User: The target is a thioredoxin-like fold domain-containing protein from Gammaproteobacteria: MISQLITVIGFIAMSFSADASSISEEPKFSQPDSRSWVVMVTQPDCSFCVRLEKEILQPLRASGEFREKIRFTTVDIGIAAPLTDFDGTKTTTVAFASRYEGFGTPTLLFLSPRGDPLAPPKYGVPDIIDFYAYEIEETIRNLPPAN

The starting design is a 74-residue minibinder: NPKREAIKEFMKEFLRLYEEIKKGDKKKRPEIKKKLEELEKRVEKVEVRPGSGSYRILQRLLKHIRKLLRKIER

Backbone model:
């Protein structure tokens, strides 16, 4: 009973951690898919990352407007965690972010299905977040369509 | 896309004026106030379908303009 409850809570906690830190599940960069990536480079205790996720990325995902065009994920550079790269080789979150000039948090990366940059990184969160949301949406709108 | 280009230009103009207010030069406030009022009128004249994305961003822009105008009138 207690051991099953802990296991169920563990699954639920991983699902709830998936709400905030489940984005720690390894992105499927090497999985075949024609959709591009929007990647947030993040770390623990990043208040602007929380704000960007809550005020822009979550509403954008929930709207479904770009569900056929892009995938969303995060890469946490606070812990140099293992990561499978686009070509299937092993790397780390820190090395991955560094390669794409993800030098700080939050940073948004816009990557093709094969890992080519499609737009300049967007660094930080500006004072007028509504305008930033619009700029992010316009950037996504201008990305290539999925096949 | 003339309406999306107009929206980008309005946002840029607002941000320029916003940054000037942040610098704190009170001698420039009457000029900035006039430019904000002119910007507000131009934004209000844009006709877009209610409920559209362009409508929503224009409404947010108007809210920011009006908030800044209230701030500088103090």
């Amino acid at each position: 009973m207690i051991s099953q409850l802990i296991t169920v809570i563990g699954f639920i906690a991983m699902s709830f951690s998936a709400d905030a830190s489940s984005i720690s599940e390894e992105p499927k960069f090497s999985q075949p898919d024609s959709r591009s990536w929007v990647v947030m480079v993040t770390q623990p205790d990043c208040s602007f990352c929380v704000r960007l996720e809550k005020e822009i990325l979550q509403p954008l995902r929930a709207s479904g407007e770009f569900r056929e065009k892009i995938r969303f994920t995060t890469v946490d550079i606070g812990i140099a965690a293992p990561l499978t790269d686009f070509d299937g080789t092993k790397t780390t979150t820190v090395a991955f972010a560094s390669r794409y000039e993800g030098f700080g948090t939050p940073t948004l990366l816009f990557l093709s299905p094969r890992g080519d940059p499609l737009a300049p990184p967007k660094y930080g969160v500006p004072d007028i977040i509504d305008f930033y949301a619009y700029e992010i949406e316009e950037t996504i709108r201008n990305l290539p369509p999925a096949n | 896309n003339p309406k999306r280009e107009a929206i980008k230009e309005f946002m840029k103009e607002f941000l320029r004026l916003y940054e000037e207010i942040k610098k704190g030069d009170k001698k420039k406030r009457p000029e900035i106030k006039k430019k904000l009022e002119e910007l507000e009128k131009r934004v209000e004249k844009v006709e877009v379908r209610p409920g559209s994305g362009s409508y929503r961003i224009l409404q947010r822009l108007l809210k920011h303009i009006r908030k800044l105008l209230r701030k500088i009138e103090r």

Where do they meet?

Expert: The site centres on target residues D127 to R141, where hydrophobic I128, F131 and Y134 lie among acidic side chains. Binder helix 1 covers these three with I7, M11, F14, L15 and Y18, and helix 3 adds I57, L61 and H64. Binder R4, K22 and R60 form salt bridges. All structures and binding changes here are computed predictions, not observations.

User: Is the R4E, K22E, L61F variant expected to keep, gain or lose binding?

Expert: It is expected to lose a great deal. Originally, binder R4 and K22 pair with target E138 and D127, and L61 rests on target F131. The variant has no reliable pose. Placing acids opposite acids plausibly causes repulsion, but no mutation can be singled out.

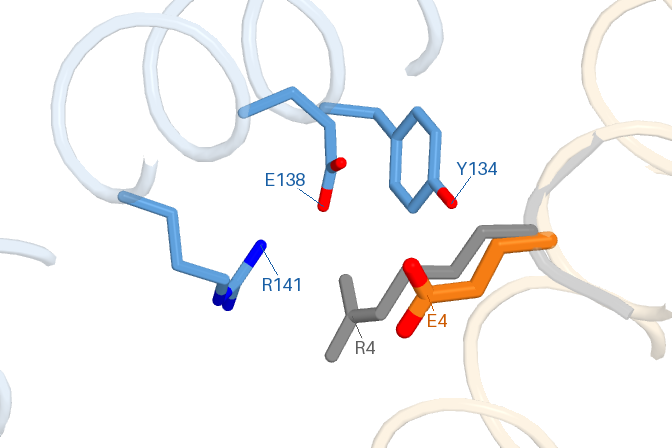
R4E laid onto the earlier pose, with the old side chain gray, the new one orange, and target Y134, E138 and R141 blue. These views use one predicted model apiece and draw its polar contacts as dashes; the description keeps to bonds found in a majority of the models.

User: Does G53R, S54D, I72V show enhanced predicted affinity over the start?

Expert: Yes, enhanced, and it becomes the best design so far. None of these helix 3 positions has a steady contact beforehand. Now R53 lies against target Y134 and bridges to E137 and E138, despite nearby R141, while binder D54 hydrogen-bonds to Y134. V72 makes no steady contact, so the other two probably supply the gain.

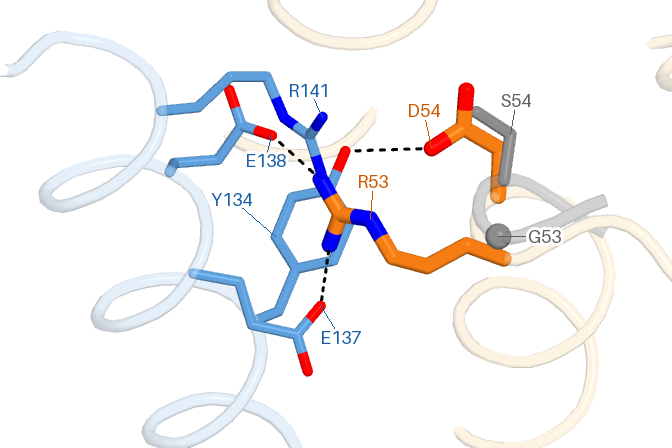
G53R and S54D beside target Y134, E137, E138 and R141.

User: With Y18R and R60M, is the binder predicted to become less sticky?

Expert: No, about equally sticky in the model, and neither is kept. On helix 1, position 18 trades a hydrogen bond to target D127 for a salt bridge and still touches I128. Binder K22 loses its own bridge to D127, perhaps cancelling any benefit. M60, like R60, leans on target D130.

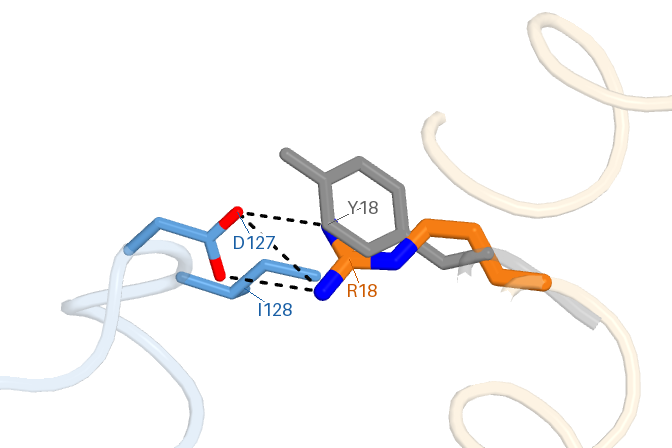
Y18R beside target D127 and I128.

User: Do R4M and H64L render the modelled binder less effective?

Expert: Yes, it is predicted to be far less effective, and cannot be placed with confidence. Methionine cannot reproduce R4's salt bridge to target E138, nor leucine H64's hydrogen bond to target D130. Either loss could matter.

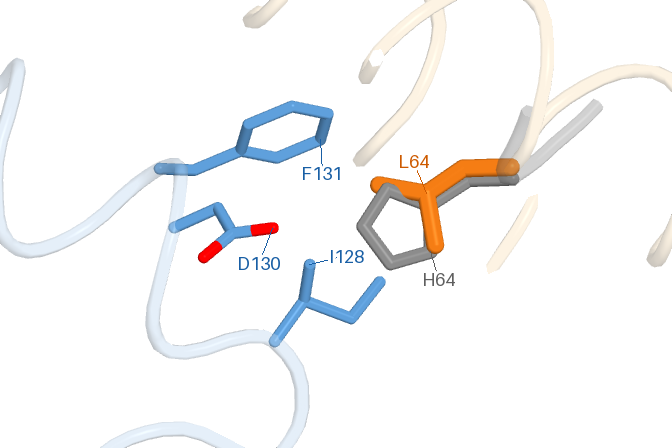
H64L beside target I128, D130 and F131.

User: True or false: L15V would outperform the best design so far.

Expert: False, the two are predicted to tie, so L15 stays. This helix 1 leucine touches target I128 and F131, whereas the shorter valine reaches only F131. Its contact with I128 seems dispensable.

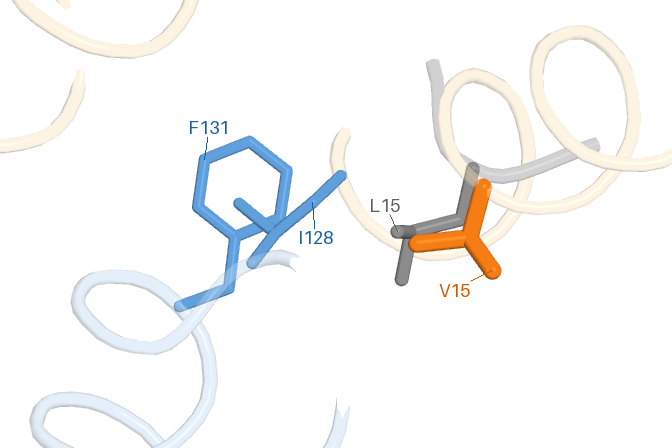
L15V beside target I128 and F131.

User: Comment on whether I57K with H64M favours or disfavours binding.

Expert: The pair strongly disfavours predicted binding, leaving no dependable pose. Binder I57 sits against target F131 and Y134, where a lysine's charge may be costly to bury. Methionine also lacks the ring nitrogens that let H64 bond to target D130. The two effects cannot be separated here.

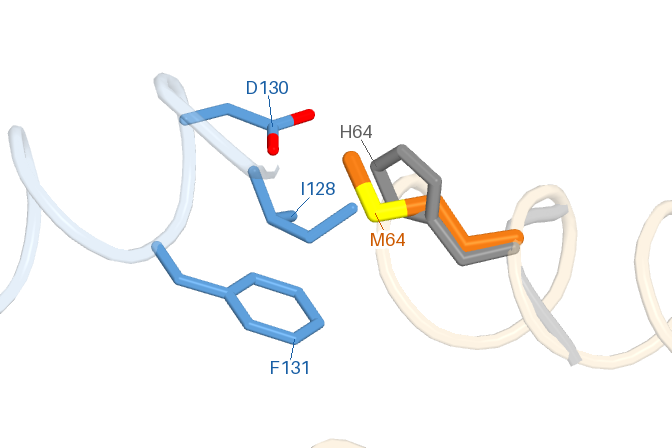
H64M laid onto the earlier pose, beside target I128, D130 and F131.

User: Should L61Y keep, gain or lose binding?

Expert: A large loss is predicted. On helix 3, L61 presses against target F131, and with tyrosine no convincing complex emerges. The added bulk or the polar hydroxyl may fit poorly in this hydrophobic spot.

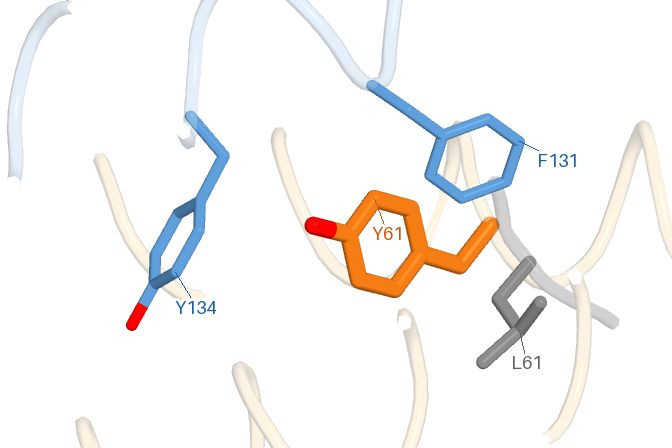
L61Y beside target F131 and Y134.

User: Does R53Y, I57M, R60H enhance affinity?

Expert: No, computed affinity is greatly diminished, and the pose is uncertain. The variant removes R53's salt bridges and alters the side chains facing target F131, Y134 and D130. Losing two positive charges opposite an acidic surface is a plausible cause, though M57 may contribute.

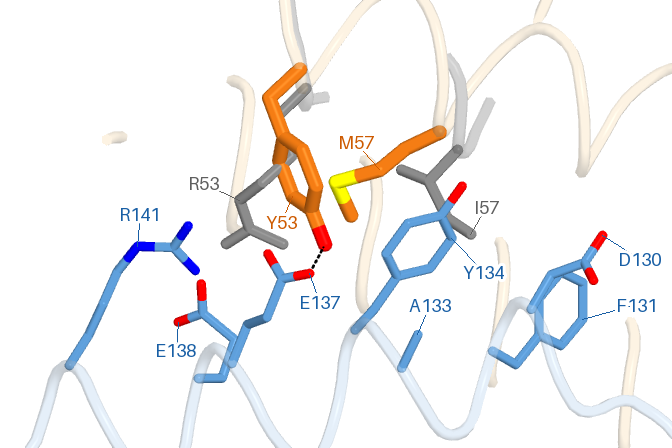
R53Y and I57M with target residues including F131, Y134, E137 and E138.

User: Does R60K make the binder less sticky?

Expert: No, it is predicted to be stickier, and becomes the best design so far. In the preceding design, R60 only rests against target D130, whereas K60 also forms a salt bridge. The shorter lysine may position its charge better. Binder I57 meanwhile loses contact with target F131.

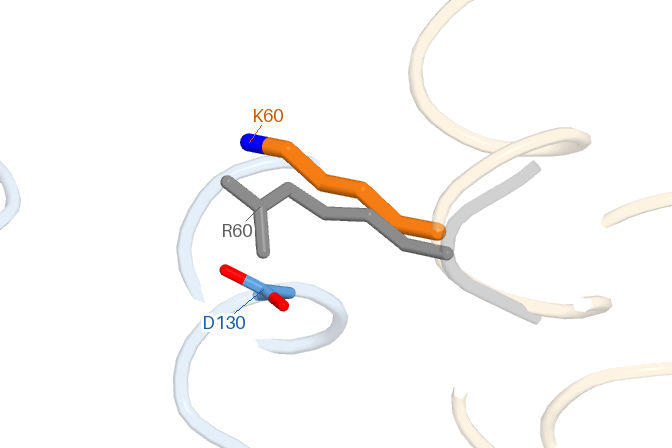
R60K beside target D130.

User: Does L15F render the binder less effective?

Expert: Yes, far less effective by prediction. L15 touches target I128 and F131, but F15 holds no steady contact, although binder I57 regains F131. Since valine is tolerated, the ring is probably too large for this position.

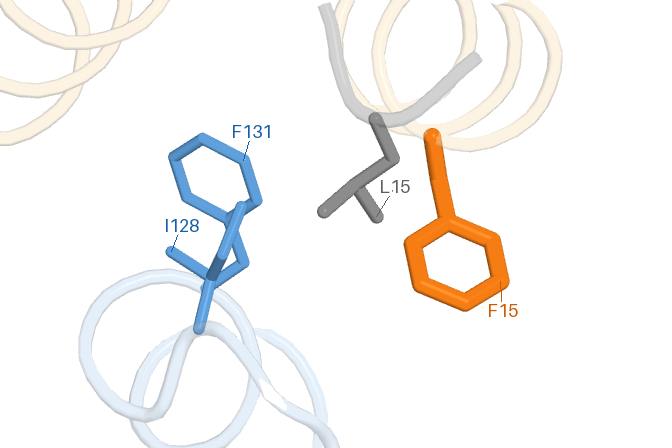
L15F beside target I128 and F131.

User: True or false: F10L, M11Q, R53A would outperform the best design so far.

Expert: False, it is expected to underperform badly. Alanine removes R53's salt bridges, at this stage to target E65 and E137. On helix 1, Q11 retains M11's contact with target F131 but loses Y134, while position 10 has no steady contact either way. Lost charge pairing and poorer hydrophobic cover could both contribute.

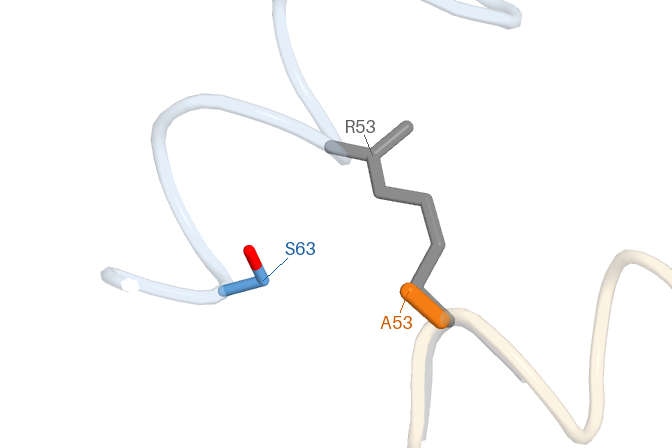
R53A near target S63, with the old binder laid onto the new pose.

User: Does L15V with H64N favour or disfavour binding?

Expert: It heavily disfavours modelled binding. Binder H64 lies against target I128 and F131 and hydrogen-bonds to D130, whereas N64 only grazes them. V15 again keeps just F131. Because L15V alone is neutral in an earlier design, suspicion falls on H64N.

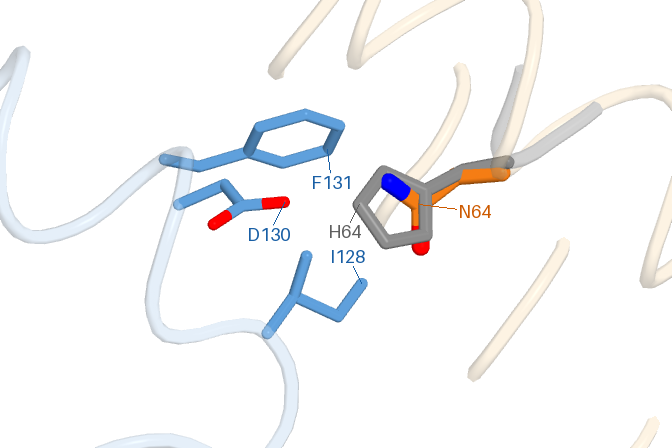
H64N beside target I128, D130 and F131.

User: Is H64N alone expected to keep, gain or lose binding?

Expert: It is expected to lose much of it. Asparagine preserves the hydrogen bond to target D130 but gives up the packing against I128 and F131. That suggests the bond is insufficient without the histidine ring.

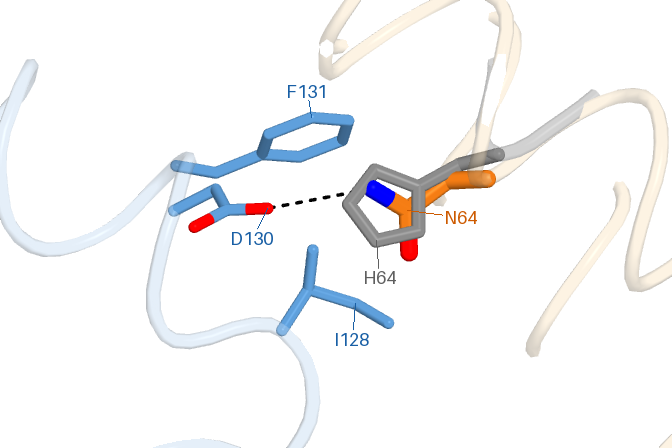
The single mutation H64N with target I128, D130 and F131.

User: Does the I57F, L61F variant show enhanced affinity?

Expert: Yes, predicted affinity is enhanced, making this the best design so far. F57 reaches target F131 as well as Y134, where I57 touches only Y134. F61 keeps leucine's contact with target F131, while binder H64 loses its own. Aromatic rings may fill this surface better, though neither mutation earns the credit alone. Tolerance of F61 hints that the hydroxyl is the trouble in L61Y, although the neighbours differ.

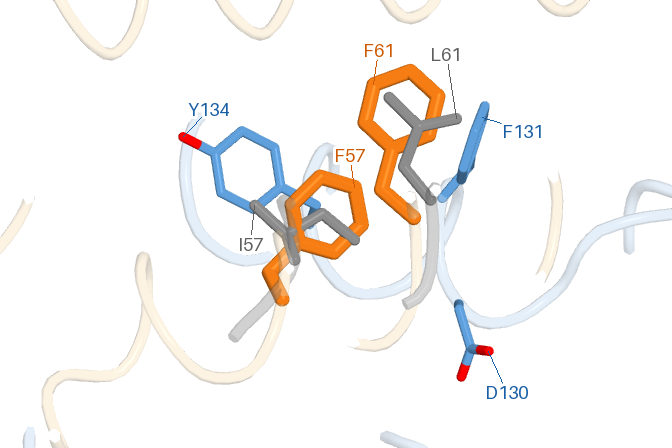
I57F and L61F beside target D130, F131 and Y134.

User: With F57Y, does the binder become less sticky?

Expert: Yes, less sticky in the model, so F57 stays. Tyrosine keeps target Y134, touches A133 and hydrogen-bonds to E137, but leaves F131. Binder R53 also loses its bridge to target E65 and its packing against E137. The new contacts apparently do not repay those losses.

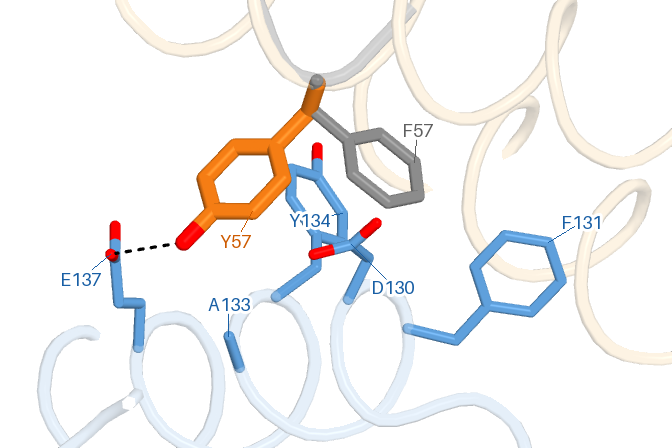
F57Y beside target D130, F131, A133, Y134 and E137.

User: Do R4K, L15K and K60F render the binder less effective?

Expert: Yes, predicted binding is far weaker. K4 preserves the bridge to target E138. K15 exchanges leucine's contact with target F131 for a bridge to E135, and F60 scarcely reaches target D130, losing lysine's salt bridge. The latter two mutations look the likelier causes.

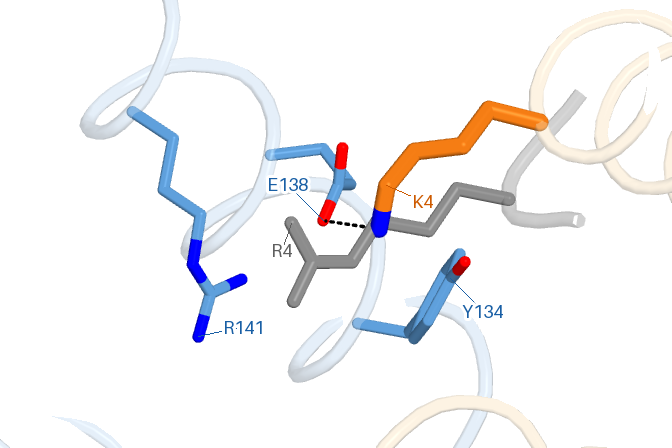
R4K beside target Y134, E138 and R141.

User: Which design is best overall?

Expert: The one carrying G53R, S54D, I57F, R60K, L61F and I72V, which has a confidently modelled interface and is predicted to bind far better than the start: NPKREAIKEFMKEFLRLYEEIKKGDKKKRPEIKKKLEELEKRVEKVEVRPGSRDYRFLQKFLKHIRKLLRKVER

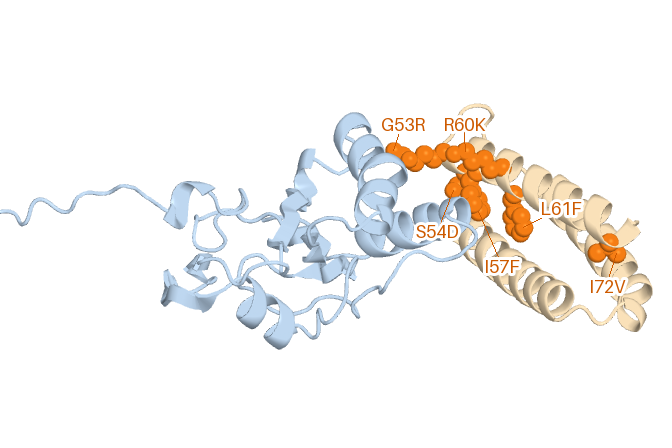
The final complex, with the target pale blue, the binder pale orange and side chains that differ from the start as orange spheres.

User: What does this target want from a binder?

Expert: The predictions favour hydrophobic cover over target I128, F131 and Y134. Binder I7, M11, F14 and Y18 provide it, along with a modest aliphatic residue at 15 and the phenylalanine pair at 57 and 61. Histidine suits 64, apparently because it both packs and hydrogen-bonds.

Around that core, they favour positive binder residues facing target acids: R4 with E138, K22 with D127, R53 with E65 and E137, and K60, in preference to arginine, with D130. Binder D54 adds a hydrogen bond to target Y134.

Single mutations argue against tyrosine at binder positions 57 or 61, phenylalanine at 15 and asparagine at 64. Combined mutations suggest, less firmly, avoiding the removal of several positive charges or the placing of polar side chains at 11, 15 or 57.